# Designing a nanobody against a DUF2147 domain-containing protein

The target, a DUF2147 domain-containing protein from Cytophagales: MKYLLLSALLLLLAVRPATAQTPPLGVWADDSGDSHIELYRCGEQLCGRLVWLRNPADANGKPRLDVKHPSPERHTQPLLSLTVLQNLRYNAETDRWEDGEIYDPENGRTYSCYVAAAGKDRLEVKGYIGFSLIGKAHYWQRVK

The starting nanobody (VHH): EVQLVESGGGLVQAGGSLRLSCVASGITLENNVVAWYRQPPGNERDWVATIFRDYTIYADSVKGRFTVSRDNAKNTLYLQMNSLEPEDTATYYCWDNYPPIWGQGTLVTVSS

In silico complex, binder last:
Amino acid sequence: MKYLLLSALLLLLAVRPATAQTPPLGVWADDSGDSHIELYRCGEQLCGRLVWLRNPADANGKPRLDVKHPSPERHTQPLLSLTVLQNLRYNAETDRWEDGEIYDPENGRTYSCYVAAAGKDRLEVKGYIGFSLIGKAHYWQRVK
Amino acid sequence: EVQLVESGGGLVQAGGSLRLSCVASGITLENNVVAWYRQPPGNERDWVATIFRDYTIYADSVKGRFTVSRDNAKNTLYLQMNSLEPEDTATYYCWDNYPPIWGQGTLVTVSS
């Protein structure tokens, strides 16, 4: 009796890493509050697209476009719907979605990045160059 | 054979209303950025309105008078134009961002 209850309790405690099956899907506000990014599954990976902008129009009252992108053919594309996160793969050892890329349409640059849960309603996003770090970590808040 | 086809243009008195339609074939509008533009006679093509999912934005000149909407089941973009003014006279074009494609246009004439 006692040993069966202890075995069942140990089995429940050892079942699995809690976060391995819960990618951070949904809509997230960036730390400035100026954009919302929707995280979604793209095959086995995690991707993100712009779905809201505080300022959707440029200084001339026209839709903001991806005009800083290195490829001129992208300059007619609106910022809304733009893929800004891609190629993120889950690493169970770090509990992060990593080895991906984040694109900043404000300067047209792409950085390596990881994404990690920092609570159920908070997301750590960090861009880097080369093997490490450090730009400052950004914290996104769940919108939905 | 990706295609956008506008319809619903015509002659209308100032203060009147029209509803324009843009039917898409060969693409699905639901998750794209879709927009209305207009080209007044002898002028450049100007942006009118954009829809992306539940997100709509309007040019200042049409705010409160025009409403853009989409029927995903019919793969159709609409522009409801109310309180029309002679300055709204233009050929109206539908545009989709992916692929970037234009319709052929539909003429709206607002008489004074």
């Amino acid at each position: 009796m006692k040993y069966l209850l202890l075995s069942a309790l140990l089995l429940l405690l050892a079942v699995r890493p809690a976060t391995a099956q819960t990618p951070p899907l949904g809509v997230w506000a960036d730390d400035s509050g100026d954009s919302h990014i929707e995280l979604y599954r793209c095959g086995e990976q995690l991707c993100g697209r712009l779905v809201w902008l505080r300022n959707p129009a440029d200084a001339n009252g026209k839709p903001r476009l991806d005009v800083k992108h290195p490829s001129p053919e992208r300059h007619t594309q609106p910022l809304l719907s733009l893929t800004v996160l891609q190629n993120l793969r889950y690493n169970a050892e770090t509990d992060r979605w990593e080895d991906g890329e984040i694109y900043d349409p404000e300067n047209g640059r792409t950085y390596s990045c990881y994404v990690a849960a920092a609570g159920k309603d908070r997301l750590e996003v960090k861009g880097y160059i080369g093997f490490s770090l450090i730009g400052k970590a950004h914290y996104w808040q769940r919108v939905k | 054979e990706v295609q956008l086809v506008e319809s619903g243009g015509g002659l209308v008195q100032a203060g009147g209303s029209l509803r324009l339609s843009c039917v898409a074939s060969g693409i699905t509008l639901e998750n794209n950025v879709v927009a209305w533009y207009r080209q007044p006679p002898g002028n450049e093509r100007d942006w009118v309105a954009t829809i992306f999912r539940d997100y709509t934005i309007y040019a200042d000149s049409v705010k409160g008078r025009f409403t853009v909407s989409r029927d995903n089941a019919k793969n159709t973009l609409y522009l409801q134009m109310n309180s029309l003014e002679p300055e709204d006279t233009a050929t109206y074009y539908c545009w989709d961002n992916y692929p970037p494609i234009w319709g052929q246009g539909t003429l709206v004439t607002v008489s004074s």

Residues are numbered sequentially along each chain, without an antibody numbering scheme. No binding measurements enter this account; every structure and outcome was computed.

## The site

The site combined target strand residues (Glu38 and Arg49 through Trp52) with loop residues from Pro56 to Pro63 and Thr76 to Ser81. The binder's CDR2 lay across the strand residues and both loop segments, CDR1 and CDR3 met the target around Pro78, and framework Trp47 rested against target Lys62 and Pro63.

Each variant was built from, and compared with, the baseline: the best design up to that point, initially the starting nanobody. All swaps were in the binder.

## CDR2 and the surface around target Leu80

Versus the baseline, the variant with Phe52Leu and Ile57Val was predicted to bind far worse. Binder Phe52 had rested against target Val51, Leu80 and Ser81, and Ile57 against target Pro56 and Pro63. Both swaps kept hydrophobic character but removed bulk, perhaps leaving these surfaces poorly covered. The variant could not be placed reliably, so its contacts were unknown, and it was discarded.

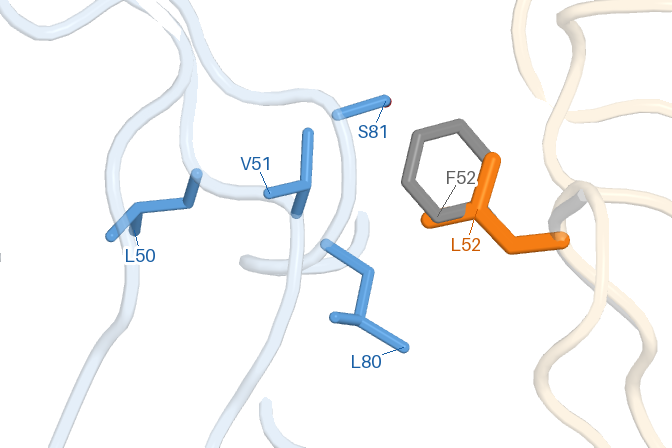
Phe52Leu, overlaid on the baseline pose near target Val51, Leu80 and Ser81, with the old side chain gray, the new one orange and target residues blue. In every panel, a dashed line is a polar contact in that particular model; the discussion ignores those that don't recur across predictions.

With Arg53Lys and Tyr55Asp, predicted binding weakened sharply. Binder Arg53 had formed a salt bridge with target Glu38, despite the like charge of target Arg49 nearby. Tyr55 had covered target Trp52, Pro56 and Leu80 and hydrogen-bonded to the target's Leu53 backbone. Lysine keeps the charge but offers less hydrogen bonding, while aspartate is short and costly to bury. Either could explain why no dependable complex emerged.

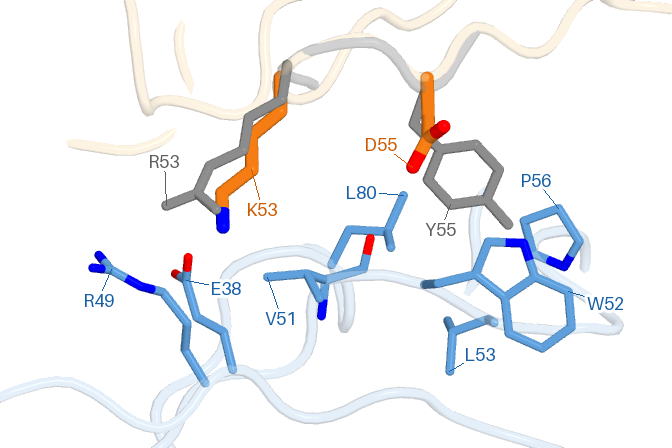
Arg53Lys and Tyr55Asp, overlaid on the baseline pose near target Glu38, Arg49, Trp52 and Leu80.

Introducing Arg53Lys with Ile57Trp gave far looser predicted binding, and the binder's position was uncertain. Lysine again replaced the partner of target Glu38, while tryptophan's fused rings may have fitted awkwardly between target Pro56 and Pro63. The effects could not be separated, and the starting design remained the baseline.

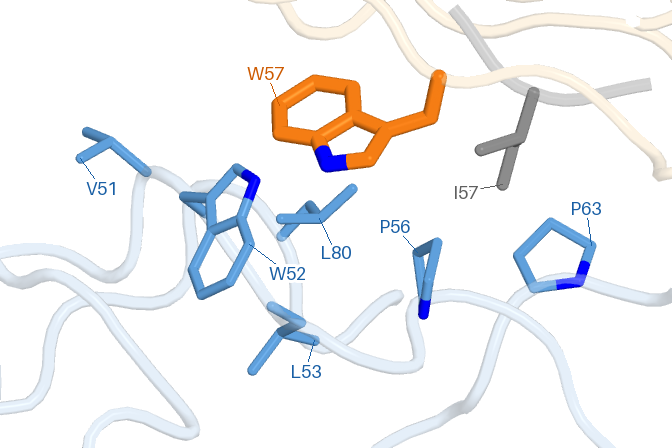
Ile57Trp near target Pro56, Pro63 and Leu80.

## Contacts near target Trp52 and Ser81

Against the baseline, the combination of Val33Thr and Tyr55Gln was predicted to bind better. In CDR1, Val33 had contacted target Pro78 and Leu80. Threonine, similar in shape but bearing a hydroxyl, kept the Pro78 contact and formed hydrogen bonds to target Ser81 and the Leu80 backbone. Gln55 lost target Pro56 but preserved the contacts with Trp52 and Leu80 and the bond to the Leu53 backbone.

Binder Thr50 also reached target Pro63, and binder Arg53 met target Val51. The added hydrogen bonds plausibly helped, although neither swap was tested alone. Both entered the baseline.

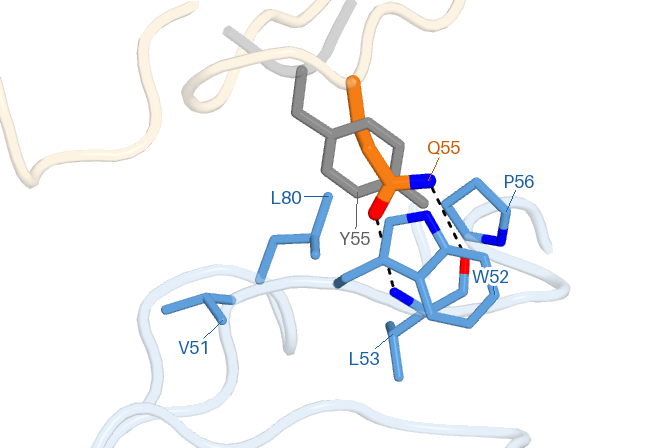
Tyr55Gln near target Trp52, Leu53, Pro56 and Leu80.

With Gln55His and Pro100Leu, modelled binding fell steeply, leaving no trustworthy arrangement. Histidine's ring may not have reproduced the bond from Gln55 to the target backbone. Binder Pro100, in CDR3, had only grazed target Gln77, but proline also restrains a loop's shape. Neither swap was kept.

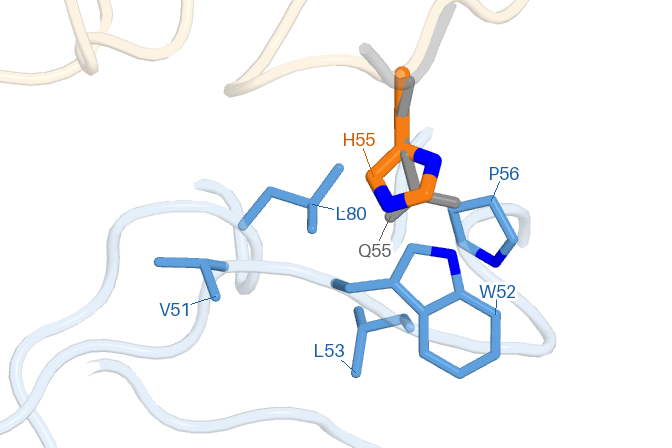
Gln55His, overlaid on the baseline pose near target Trp52, Leu53 and Leu80.

Introducing Arg53His and Asn97Thr led to much looser predicted binding. Binder Asn97 had hydrogen-bonded to target Gln77 and Ser81 and lain against Pro78, and threonine lacks its side-chain amide. Histidine, shorter than arginine and mostly neutral, was unlikely to sustain the salt bridge to target Glu38. Disturbing both polar anchors may explain why the variant found no clear position, and it was dropped.

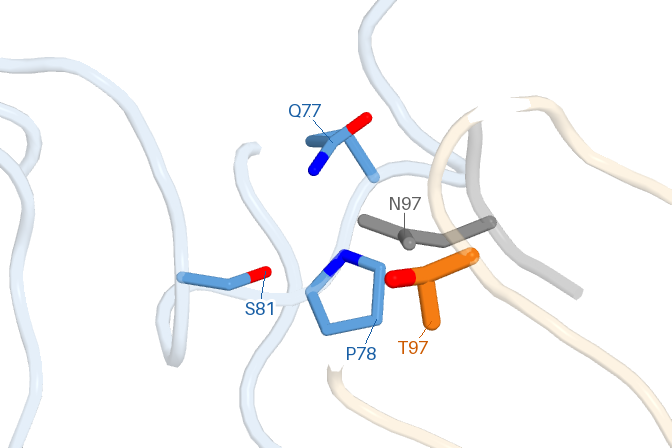
Asn97Thr near target Gln77, Pro78 and Ser81.

## The centre and rim of the interface

Relative to the baseline, the variant with Phe52Leu and Tyr58Phe was expected to bind far worse, and its placement was unreliable. Binder Tyr58 had merely brushed target Gly61, so losing its hydroxyl seemed a small change. Losing the Phe52 ring against target Val51 and Leu80 was the likelier cause, though this was not isolated. The baseline stood.

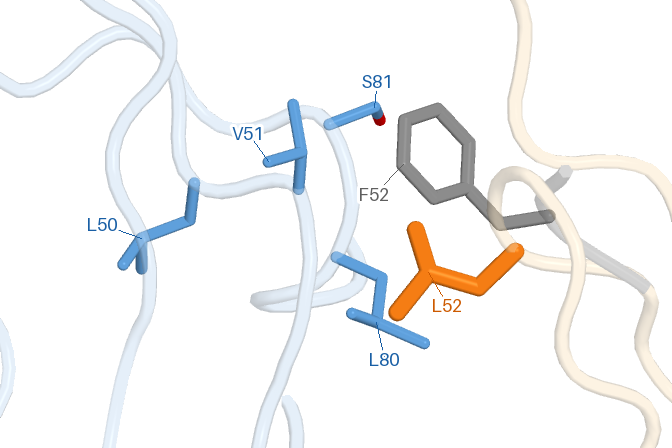
Phe52Leu, overlaid on the baseline pose near target Leu50, Val51, Leu80 and Ser81.

With Asn31Ala and Pro100Thr, predicted binding weakened. Binder Asn31, in CDR1, had lightly touched target Arg49 and Ser81, whereas alanine reached only Ser81. Thr100 gained a hydrogen bond to target Gln77, yet the pair was still set aside. These small contact changes did not explain the decline well; losing proline's stiffness may have contributed.

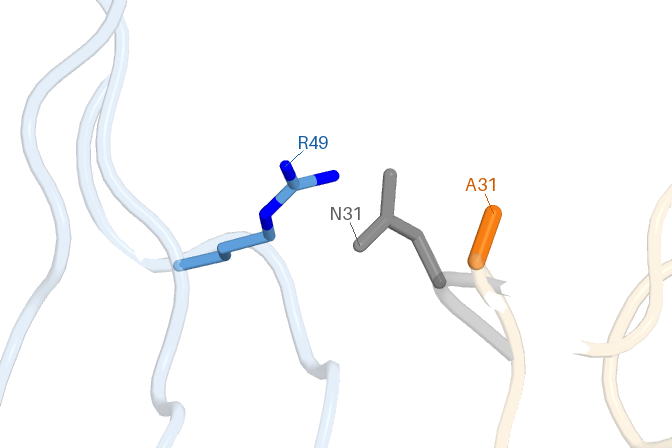
Asn31Ala beside target Arg49.

Introducing Thr33Val and Phe52Trp produced far looser computed binding, without a credible complex. Valine removed the hydroxyl that had bonded to target Leu80 and Ser81, but the starting design had accommodated it. Suspicion therefore fell more on tryptophan, which may have crowded the space beside target Val51 and Leu80. Both swaps were discarded.

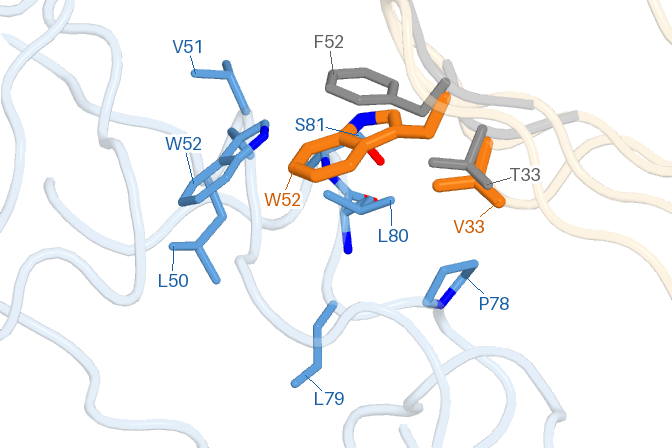
Thr33Val and Phe52Trp, overlaid on the baseline pose near target Val51, Pro78, Leu80 and Ser81.

Versus the baseline, the pairing of Phe52Ser and Gln55Glu was predicted to bind far worse. Serine offered little to cover target Val51 and Leu80. Glutamate kept glutamine's shape but added a charge beside target Trp52 and could not donate a side-chain hydrogen bond to the backbone. These explanations remained inferences, since the variant could not be positioned with confidence. It was not retained.

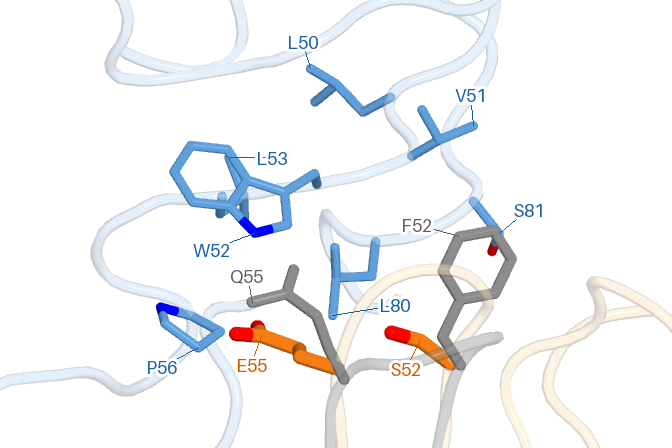
Phe52Ser and Gln55Glu, overlaid on the baseline pose near target Val51, Trp52, Leu53 and Leu80.

With Thr33Val and Arg53Thr, expected binding dropped sharply, and the model gave no dependable pose. Valine gave up the Thr33 hydrogen bonds, while a short, neutral threonine at binder position 53 could not form the salt bridge with target Glu38. The latter probably mattered more, given valine's presence in the starting design. The baseline was unchanged.

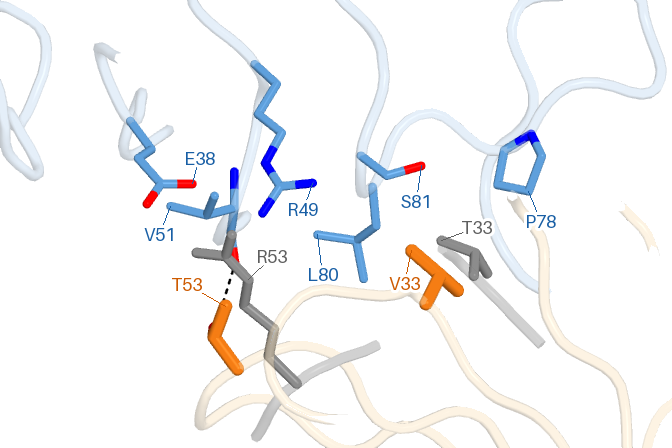
Thr33Val and Arg53Thr near target Glu38, Arg49, Pro78 and Leu80.

Introducing Thr50His and Phe52Trp gave much looser predicted binding. The swaps enlarged two nearby CDR2 side chains, one facing target Pro63 and the other target Val51, Leu80 and Ser81. Crowding was a reasonable guess, but there was no reliable structure to confirm it, and the pair was rejected.

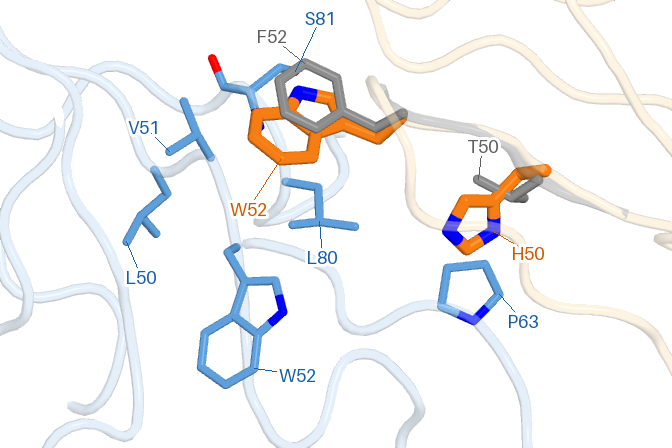
Thr50His and Phe52Trp, overlaid on the baseline pose near target Val51, Pro63 and Leu80.

## The target's Pro56–Pro63 loop and the Arg49 edge

Compared with the baseline, the variant with Asp54Glu and Ile57Met was predicted to bind better. Binder position 54 made no consistent target contact before or after. Met57 kept isoleucine's contacts with target Pro56 and Pro63 and added Ala57 and Lys62, suggesting that a longer, flexible hydrophobic chain followed this loop more fully. An indirect contribution from Glu54 remained possible.

Binder Gln55 moved its hydrogen bond from the backbone of target Leu53 to that of Val51 and lost contact with target Trp52, while binder Arg53 drew away from Val51. Both swaps were carried forward.

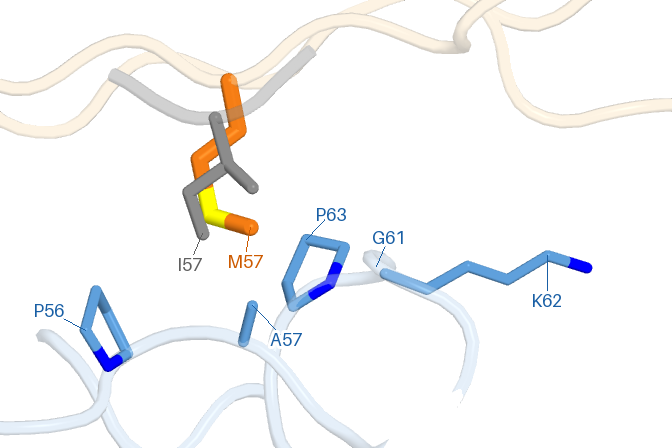
Ile57Met near target Pro56, Ala57, Lys62 and Pro63.

With Asn31Ile and Pro100Val, modelled binding weakened. In this baseline, binder Asn31 lay against target Arg49; isoleucine lost that contact and only skimmed target Ser81. Val100 touched target Gln77 as lightly as proline had, and binder Arg53 regained target Val51. A polar residue may have suited the Arg49 edge better, or CDR3 may have needed its proline. Neither swap was adopted.

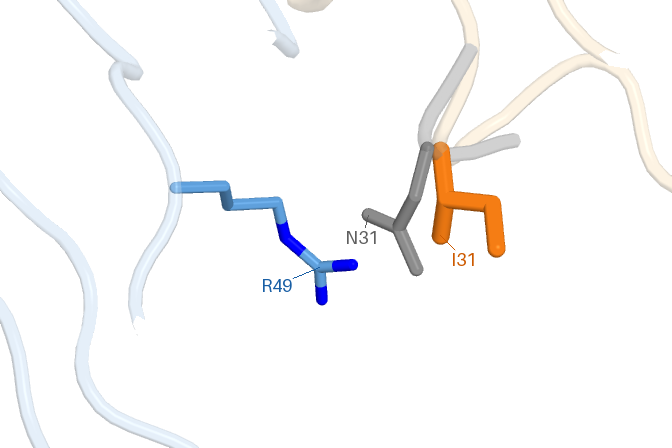
Asn31Ile beside target Arg49.

Introducing Thr33Val and Met57Phe gave tighter predicted binding. Val33 traded threonine's hydrogen bonds for nonpolar contact with target Leu80, while keeping Pro78. Phe57 retained target Pro56, Ala57 and Pro63, released Lys62 and reached Leu80, so its flat ring spanned both loop segments. In the framework, binder Tyr37 gained a hydrogen bond to target Lys62, and Trp47 gained contact with target Gly61.

Fuller burial of Leu80 may have driven the gain, though the swaps shared the credit. The pair became the baseline, showing that the Thr33 hydrogen bonds were dispensable in this setting.

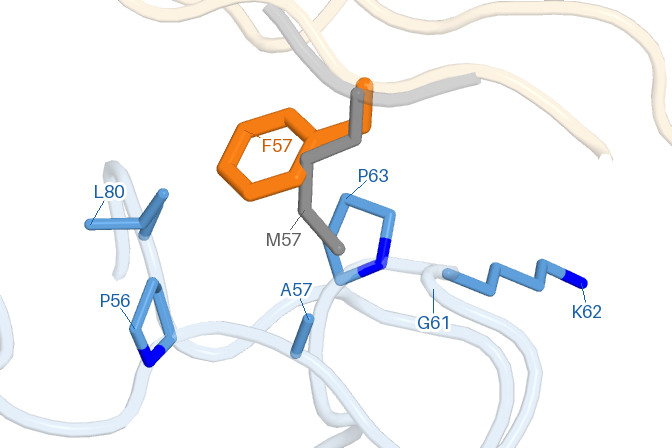
Met57Phe near target Pro56, Ala57, Pro63 and Leu80.

## CDR3 and the surface around target Pro78

Versus the baseline, the combination of Phe52Arg and Trp95Tyr was predicted to bind far worse, with no well-defined complex. Arginine brought a charge to the position facing hydrophobic target Val51 and Leu80, and tyrosine offered a smaller ring than binder Trp95 to target Pro78. Either could have been costly, and both were discarded.

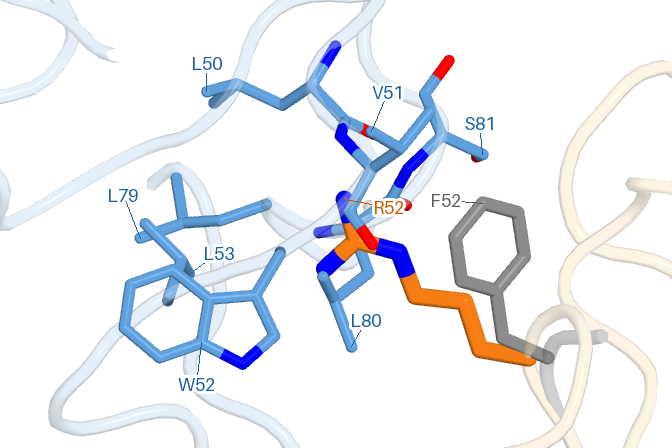
Phe52Arg, overlaid on the baseline pose near target Val51, Leu80 and Ser81.

With Asn97Tyr and Pro100Ser, predicted binding weakened. Binder Tyr97 still met target Pro78 but lost asparagine's hydrogen bonds to Gln77 and Ser81, including the one from the binder backbone. Ser100 made no lasting contact. Binder Trp47 and Trp95 also lost target Pro63 and Pro78, respectively. New contacts from binder Tyr98 to target Gln77 and from binder Gln55 to target Leu80 apparently did not compensate, so the baseline stood.

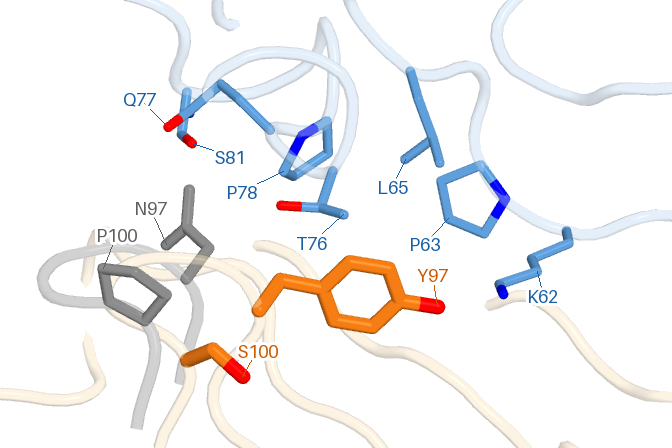
Asn97Tyr and Pro100Ser near target Gln77, Pro78 and Ser81.

## The resulting complex

The best design overall: EVQLVESGGGLVQAGGSLRLSCVASGITLENNVVAWYRQPPGNERDWVATIFREQTFYADSVKGRFTVSRDNAKNTLYLQMNSLEPEDTATYYCWDNYPPIWGQGTLVTVSS

It differed from the start by Asp54Glu, Tyr55Gln and Ile57Phe, position 33 having returned to valine. It was predicted to bind far better than the starting nanobody, with a confidently modelled interface.

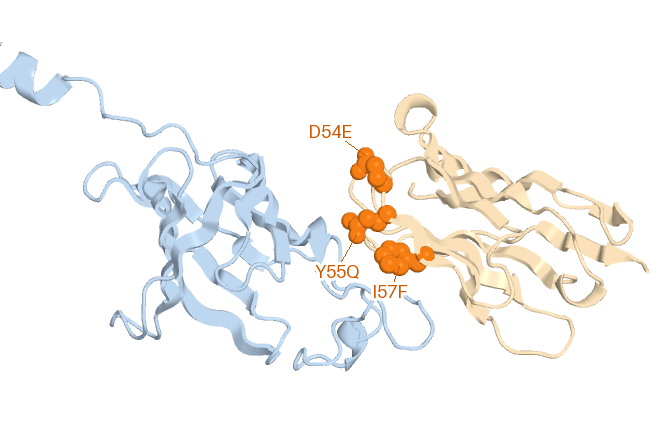
The whole final complex, with the target pale blue, the binder pale orange and side chains that differ from the start as orange spheres.

## What this target wants

The predictions favored hydrophobic coverage of target Val51, Leu80 and the loop prolines. At binder position 52 they favored phenylalanine: every variant with leucine, tryptophan, serine or arginine there fared far worse. Position 57 did well with methionine, and the best design used phenylalanine, whereas variants with valine or tryptophan did poorly. Position 33 accepted a small branched residue, valine or threonine. Binder Trp95 covered target Pro78, while binder Trp47 and Thr50 covered target Pro63.

Around that core, the predictions favored binder Arg53 for the salt bridge to target Glu38, and binder Asn97 for hydrogen bonds to target Gln77 and Ser81. Position 55 suited a neutral residue able to bond to the target backbone, glutamine or tyrosine, rather than an acid or histidine. At the rim, the favored designs kept binder Asn31 and Pro100.

Because swaps always came in pairs, these preferences remained inferences. Taken together, the predictions argued against resizing Phe52, placing charge against the hydrophobic patch, or replacing Arg53, even with lysine.